# Mutating an antibody against a Patescibacteria UPF0102 protein

Lysine and arginine pose a double problem for a binder, because each carries a positive charge at the end of a greasy stalk. This site on the UPF0102 protein KBB46_00415, from the Patescibacteria group, set several of them around a proline–tyrosine loop and a neighboring helix. The binder, an antibody Fv, had to accommodate charge and hydrocarbon side by side.

Target sequence: MAKHNEVGKIGEGIAKEFLMGKGFIFVSANYRKPYGEIDLIFKDISNKYVFIEVKSVSWETPTTGNPSVSHETPHPEENIHPQKIQRLKRVIQTYLVSHEIVGDWQFDVIAVFLDQKNQNAKIRHLKNIILET

Starting antibody: VH: EVQLVQSGAEVKKPGSSVKVSCKASGYNFRIYEISWVRQAPGQGLEWMGEILPALGFTYYAQKFQGRVTITADESTSTAYMELSSLRSEDTAVYYCARDKDPDGIGFDYWGQGTLVTVSS VL: NFMLTQPHSVSESPGKTVTISCTRSSGSIGDYYVQWYQQRPGSAPTTVIYRNNQRPSGVPDRFSGSIDSSSNSASLTISGLKTEDEADYYCQSFSSTDKALVFGGGTKLTVL

Modelled complex:
Amino acid sequence: MAKHNEVGKIGEGIAKEFLMGKGFIFVSANYRKPYGEIDLIFKDISNKYVFIEVKSVSWETPTTGNPSVSHETPHPEENIHPQKIQRLKRVIQTYLVSHEIVGDWQFDVIAVFLDQKNQNAKIRHLKNIILET
Amino acid sequence: EVQLVQSGAEVKKPGSSVKVSCKASGYNFRIYEISWVRQAPGQGLEWMGEILPALGFTYYAQKFQGRVTITADESTSTAYMELSSLRSEDTAVYYCARDKDPDGIGFDYWGQGTLVTVSS
Amino acid sequence: NFMLTQPHSVSESPGKTVTISCTRSSGSIGDYYVQWYQQRPGSAPTTVIYRNNQRPSGVPDRFSGSIDSSSNSASLTISGLKTEDEADYYCQSFSSTDKALVFGGGTKLTVL
Repeated sequence: MAKHNEVGKIGEGIAKEFLMGKGFIFVSANYRKPYGEIDLIFKDISNKYVFIEVKSVSWETPTTGNPSVSHETPHPEENIHPQKIQRLKRVIQTYLVSHEIVGDWQFDVIAVFLDQKNQNAKIRHLKNIILET
Repeated sequence: EVQLVQSGAEVKKPGSSVKVSCKASGYNFRIYEISWVRQAPGQGLEWMGEILPALGFTYYAQKFQGRVTITADESTSTAYMELSSLRSEDTAVYYCARDKDPDGIGFDYWGQGTLVTVSS
Repeated sequence: NFMLTQPHSVSESPGKTVTISCTRSSGSIGDYYVQWYQQRPGSAPTTVIYRNNQRPSGVPDRFSGSIDSSSNSASLTISGLKTEDEADYYCQSFSSTDKALVFGGGTKLTVL
């Protein structure tokens, strides 16, 4: 429980720095409503709103080298439960209405694979995920 | 200039329902949440639920799930809270309150309160 | 059960400083914003602090808010107390476990 929360917070920080490094503009973190929450909100380089779910997984690279694990790498984005999708759709719509945003937006997933032993992280940025159940 | 004006006090019998209104003015009603908060005599504040008028999205505290219904009418800029199966413990002042968007400034404007007395 | 715990009452003399605590029972105080409300007798509450330490327009700067991770608590501090500050004070935060907005039990401030 506490260890999971710690990994999630580290992962969110890494995802934030990753996006800022790509020229995205940070807007907000941890936007919360009773019915759902958004981990990160950014504007991309074309000023489009991007809503981000961050998924963090503890992962250890072997000491002798980097493994070739592409087919064995977890796909955290595949674990978005249908109820979570509905909550995300509600909270994103709330944000858009409350901030009078009428332009294009997208939903992305950033998977952060943390190797805390070696102080490493690998990122998979999955853009424009469709929120359908 | 923002105002939330609530309907008048009510006396109800156990087992009945009450519907309290909250008329908003001075702002864009459809894009701010309205919450309902109650306060029993001599007691603290208790959040009951909320609605976002533009989308009709509601959320209710678990204690009130199944007994409370919150609605909003954009044409009259009025929110409503209905509480059913009333008990003597539901005797309270009921407030509506505006939440200034999810940036989290809390409830920045409150209605004057509506006393609901449940007695046999 | 998630709770925000406040002292039942505090008292202090005009001109002095009082601090009202609000202790969070679960989760970290730093992860969830704390608001503070003032309620005078017979009146609706009004916001005096939001987002831990921000004052709405019109609230005197003698009202301040803070959080302390080591005690997992928030504090409302009122300096230069005036008799008009005599009121009930409520903290409020979000409970992720209850998925609800939760108020503290309230603190009656008496200015003597």

All structures and changes in binding were predicted by computer, and none was measured. Residues were numbered sequentially along each chain, without an antibody numbering scheme. Each step mutated the template, meaning the best design so far.

## Step 1: heavy I31Q/E33Y/F57Q

Heavy I31 lay against target V97 and E100, heavy E33 formed a salt bridge with target K33, and heavy F57 rested on target R90. When I31Q/E33Y/F57Q was introduced, predicted binding was greatly weakened, and the template stayed as it was.

The mutant could not be placed reliably on the target. Losing hydrophobic packing and a charge pair together may have been too costly, but no single mutation could be blamed.

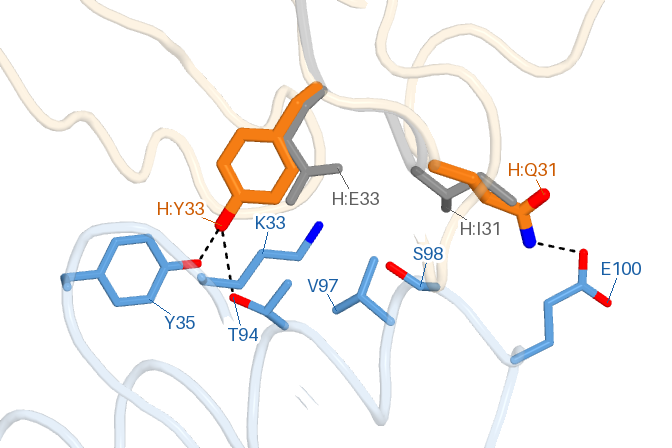
Heavy I31Q/E33Y near target K33, V97 and E100, with old side chains in gray, new ones in orange and target residues in blue. Here and below, any dashes link polar atoms that lie close in one sampled model; some don't hold up in repeat predictions, and the text doesn't count them.

## Step 2: light F94L

Light F94, in CDR-L3, sat against target K33 and P34. Taken on its own, F94L appeared to favor predicted binding, and it entered the template.

The leucine kept those contacts and added target R32, while heavy L52 gained contact with target V97. A smaller, branched side chain probably fitted this stretch better than a flat ring.

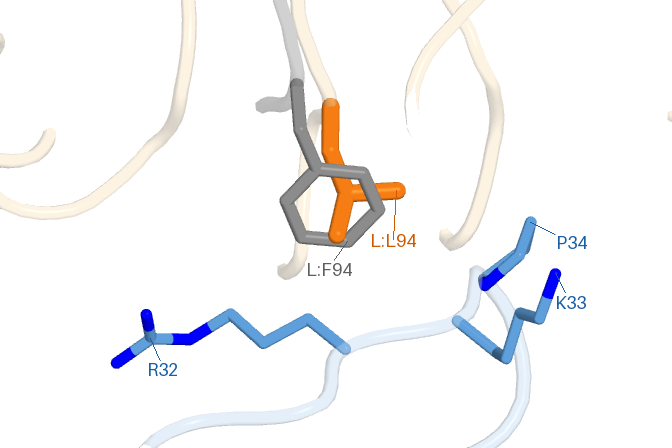
Light F94L beside target R32, K33 and P34.

## Step 3: light G30S

Light G30, in CDR-L1, had no consistent contact with the target. What G30S did, basically, was leave predicted binding as it was, so glycine stayed.

The serine formed a hydrogen bond to target K9. Such a bond may gain little when both partners could bond to water instead.

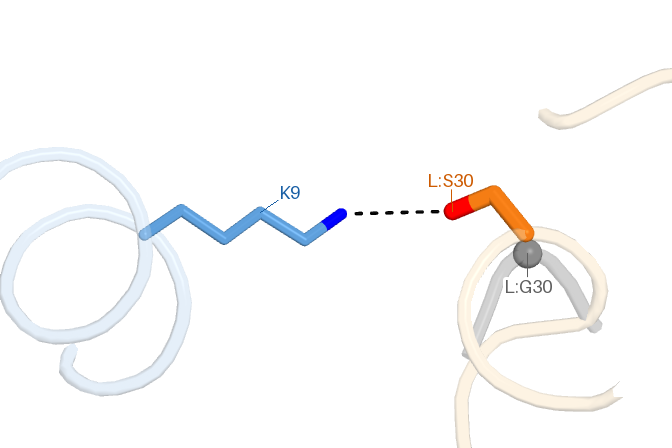
Light G30S beside target K9.

## Step 4: heavy N28Y/Y59T and light K99V

Heavy N28 grazed target E100, heavy Y59 leaned on target P34 and Y35, and light K99 sat near the similarly charged target R87. When heavy N28Y/Y59T and light K99V were introduced, modelled binding was weakened, and the set was dropped.

Heavy Y28 settled against target E100, heavy T59 hydrogen-bonded to target R90, and light V99 brushed target P34 and R87. Losing the aromatic ring against the target loop may have outweighed these gains, though that change was not isolated.

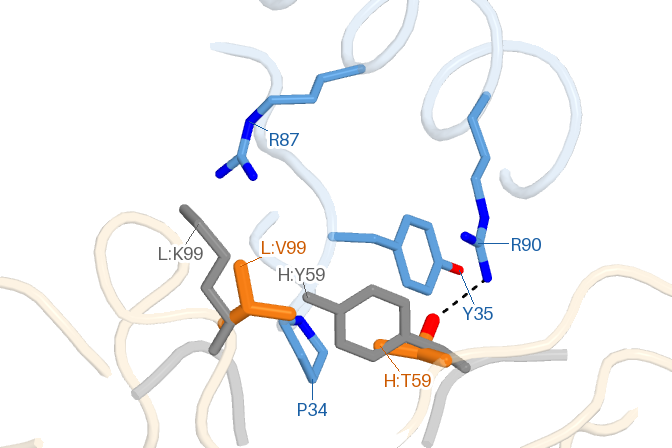
Heavy Y59T and light K99V with target P34, Y35, R87 and R90.

## Step 5: heavy A54G

Heavy A54, in CDR-H2, only just reached target V97. By itself, A54G appeared neutral for computed binding and was not kept.

The glycine still skimmed target V97, and heavy I31 picked up target S98. The alanine's methyl group seemed to contribute little.

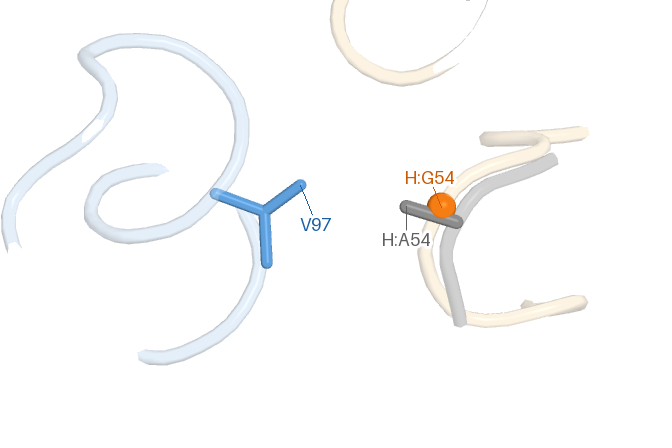
Heavy A54G beside target V97.

## Step 6: heavy G104Y

Heavy G104, in CDR-H3, made glancing contact with target K33. In essence, G104Y left expected binding where it was, and the template kept its glycine.

Despite its size, the tyrosine also only grazed target K33, suggesting that the ring found room but no useful surface.

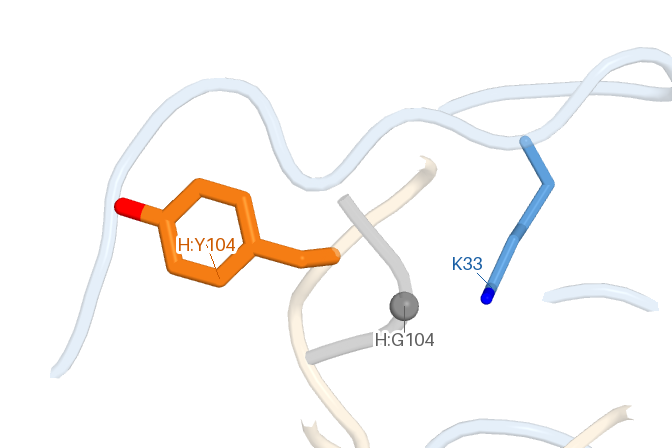
Heavy G104Y beside target K33.

## Step 7: heavy E50Y

Heavy E50, in CDR-H2, lay against target P34. When E50Y was introduced, predicted binding was essentially unchanged, so glutamate remained.

The tyrosine met the same proline. Apparently either an aromatic ring or glutamate's short carbon stalk could supply that contact.

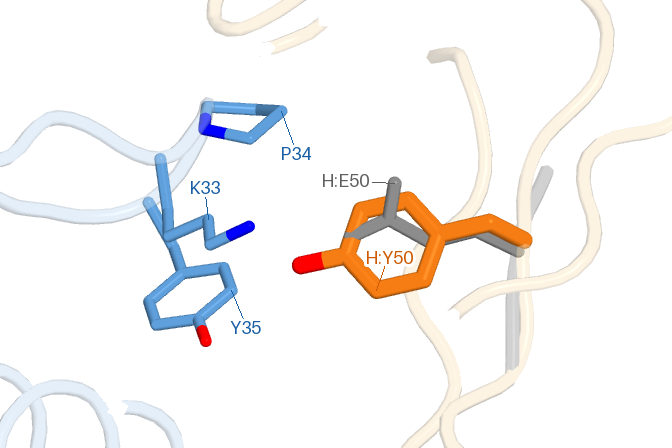
Heavy E50Y with target K33, P34 and Y35.

## Step 8: heavy G104T and light Y32F/L94D

Heavy G104 brushed target K33, light Y32 rested on target R32, and light L94 spanned target R32, K33 and P34. Taken together, heavy G104T and light Y32F/L94D appeared to strongly disfavor modelled binding and were discarded.

No dependable bound arrangement emerged. Light L94D was a plausible culprit, since burying a charge against proline and side-chain stalks is expensive, but the other mutations may have contributed.

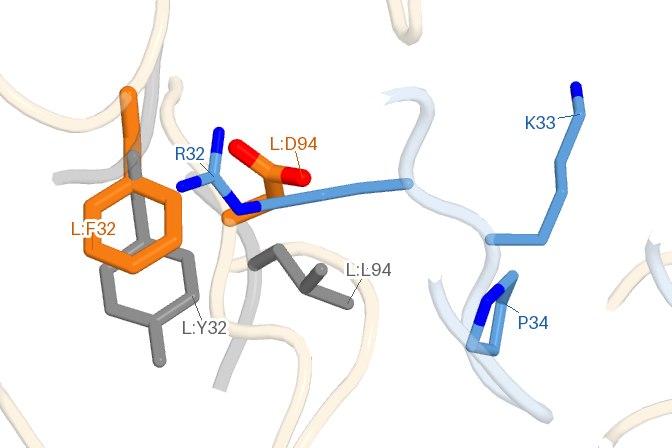
Light Y32F/L94D with target R32, K33 and P34.

## Step 9: heavy E33A/T58A/Y59G

In the template, heavy E33 paired with target K33 and hydrogen-bonded to target Y35. Heavy T58 bonded through its backbone to target R90, and heavy Y59 covered target P34 and Y35. What E33A/T58A/Y59G did was reduce predicted binding, so the template stood.

Heavy A58 preserved the backbone bond, but heavy A33 and G59 made no lasting contact. Trimming those two side chains was the likelier cause.

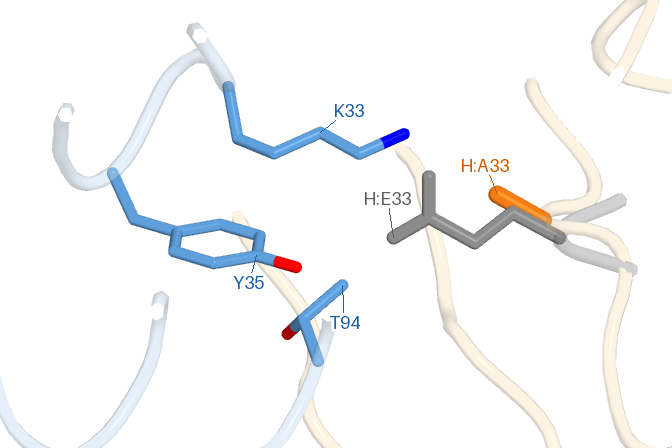
Heavy E33A with target K33, Y35 and T94.

## Step 10: heavy E33H/T58S/I105N

Heavy E33 engaged target K33 and Y35, the heavy T58 backbone held target R90, and heavy I105 had no regular partner on the target. When E33H/T58S/I105N was introduced, computed binding improved, and this became the template.

Heavy H33 gave up the salt bridge but kept the hydrogen bond to target Y35, and heavy S58 retained the backbone bond. Heavy N105 added a hydrogen bond to the backbone of target R32. An amide suits the exposed backbone of a strand and may explain the gain, although the credit belonged to the set.

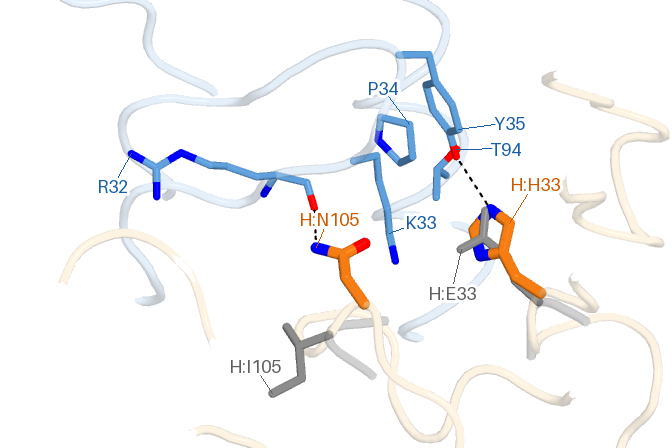
Heavy E33H/I105N with target R32, K33, P34 and Y35.

## Step 11: light D98E

Light D98, in CDR-L3, made no persistent contact with the target. On its own, D98E appeared neutral for predicted binding and was left out.

The longer acid still found no partner, which probably explained the result. Heavy N105 gained a hydrogen bond to target K33, with no evident benefit.

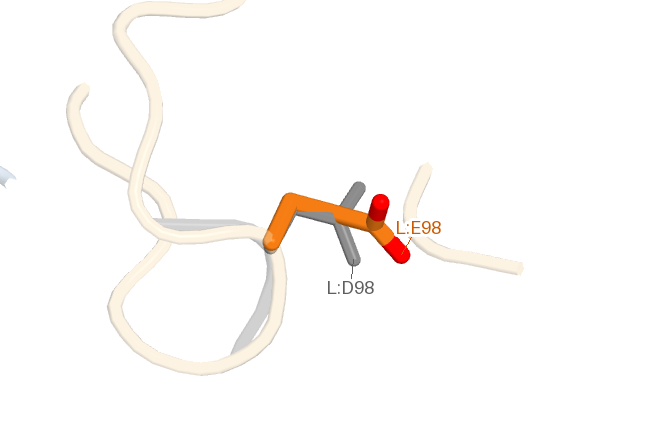
Light D98E, with no target residue near enough to be drawn.

## Step 12: heavy L55I and light K99Y/A100G

Heavy L55 lay on Q93 and V97 of the target helix, light K99 sat near target R87, and light A100 grazed target P34. The net effect of heavy L55I and light K99Y/A100G was to reduce expected binding, and none was retained.

Heavy I55 met the same helix residues, while light Y99 and G100 just reached target P34. These contacts did not explain the decline.

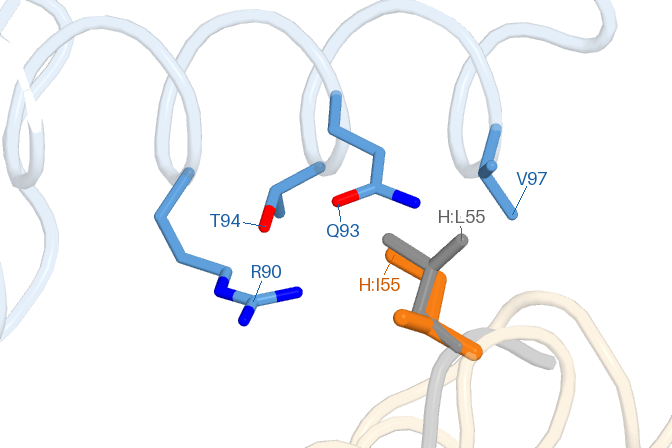
Heavy L55I with target R90, Q93, T94 and V97.

## Step 13: heavy I31Q/L55T/N105V

Heavy I31 contacted target V97 and E100, heavy L55 covered target Q93 and V97, and heavy N105 bonded to the backbone of target R32. When I31Q/L55T/N105V was introduced, modelled binding was weakened, leaving the template unchanged.

Heavy Q31 hydrogen-bonded to target S98 and E100, but both it and heavy T55 lost target V97, which heavy A54 now pressed against. Heavy V105 lost the backbone bond and merely skimmed target R32 and K33. The new polar contacts apparently could not repay the combined losses.

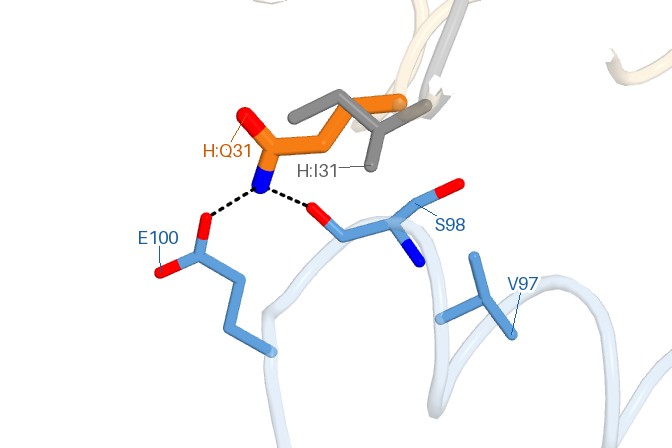
Heavy I31Q with target V97, S98 and E100.

## Step 14: heavy G104T/D108G and light K99G

Heavy G104 and D108 had no stable target contact in this template, and light K99 still faced the positive charge of target R87. As a group, heavy G104T/D108G and light K99G appeared to favor predicted binding and were carried forward.

Heavy T104 and G108 stayed off the target, and light G99 brushed target P34. Target K33 gained a hydrogen bond from heavy N105 and lost a salt bridge with heavy D99. Relief of charge repulsion may have helped, but light K99V and K99Y had also removed that charge in sets that fared worse. A shift in CDR-H3 shape was another possibility.

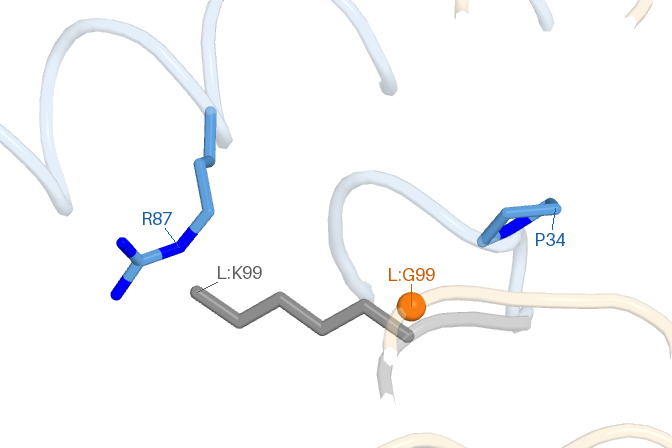
Light K99G with target P34 and R87.

## The resulting antibody

The best design combined heavy E33H/T58S/G104T/I105N/D108G with light F94L/K99G, and its predicted binding was far better than that of the starting antibody.

Final sequence: VH: EVQLVQSGAEVKKPGSSVKVSCKASGYNFRIYHISWVRQAPGQGLEWMGEILPALGFSYYAQKFQGRVTITADESTSTAYMELSSLRSEDTAVYYCARDKDPDTNGFGYWGQGTLVTVSS VL: NFMLTQPHSVSESPGKTVTISCTRSSGSIGDYYVQWYQQRPGSAPTTVIYRNNQRPSGVPDRFSGSIDSSSNSASLTISGLKTEDEADYYCQSLSSTDGALVFGGGTKLTVL

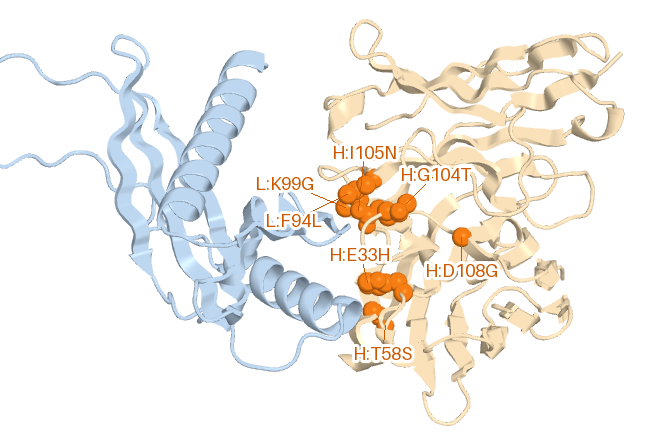
The whole final complex, with the target in pale blue, the antibody in pale orange and the mutated side chains as orange spheres.

## What this target wanted from a binder

The predictions favored hydrophobic and aromatic cover around target P34, supplied by heavy W47 and Y59 and light L94 and L101. Leucine at light 94 was the only improvement isolated to one mutation, while heavy 50 accepted glutamate or tyrosine. Along the helix, the favored designs kept aliphatic heavy I31, L52 and L55 around target V97, and aromatic heavy F57 against target R90.

Among polar contacts, the best model used histidine at heavy 33 for target Y35 and asparagine at heavy 105 for target K33 and the R32 backbone. It also retained acidic light D31 opposite target K9 and aromatic light Y32 against target R32. A salt bridge to target K33 appeared dispensable.

The predictions argued against shrinking heavy Y59, making the helix-facing side chains polar or putting a charge at light 94, although each warning came from combined mutations. They also gave no reason to add bulk or hydrogen bonds at the rim, particularly at the expense of packing around target P34 and V97.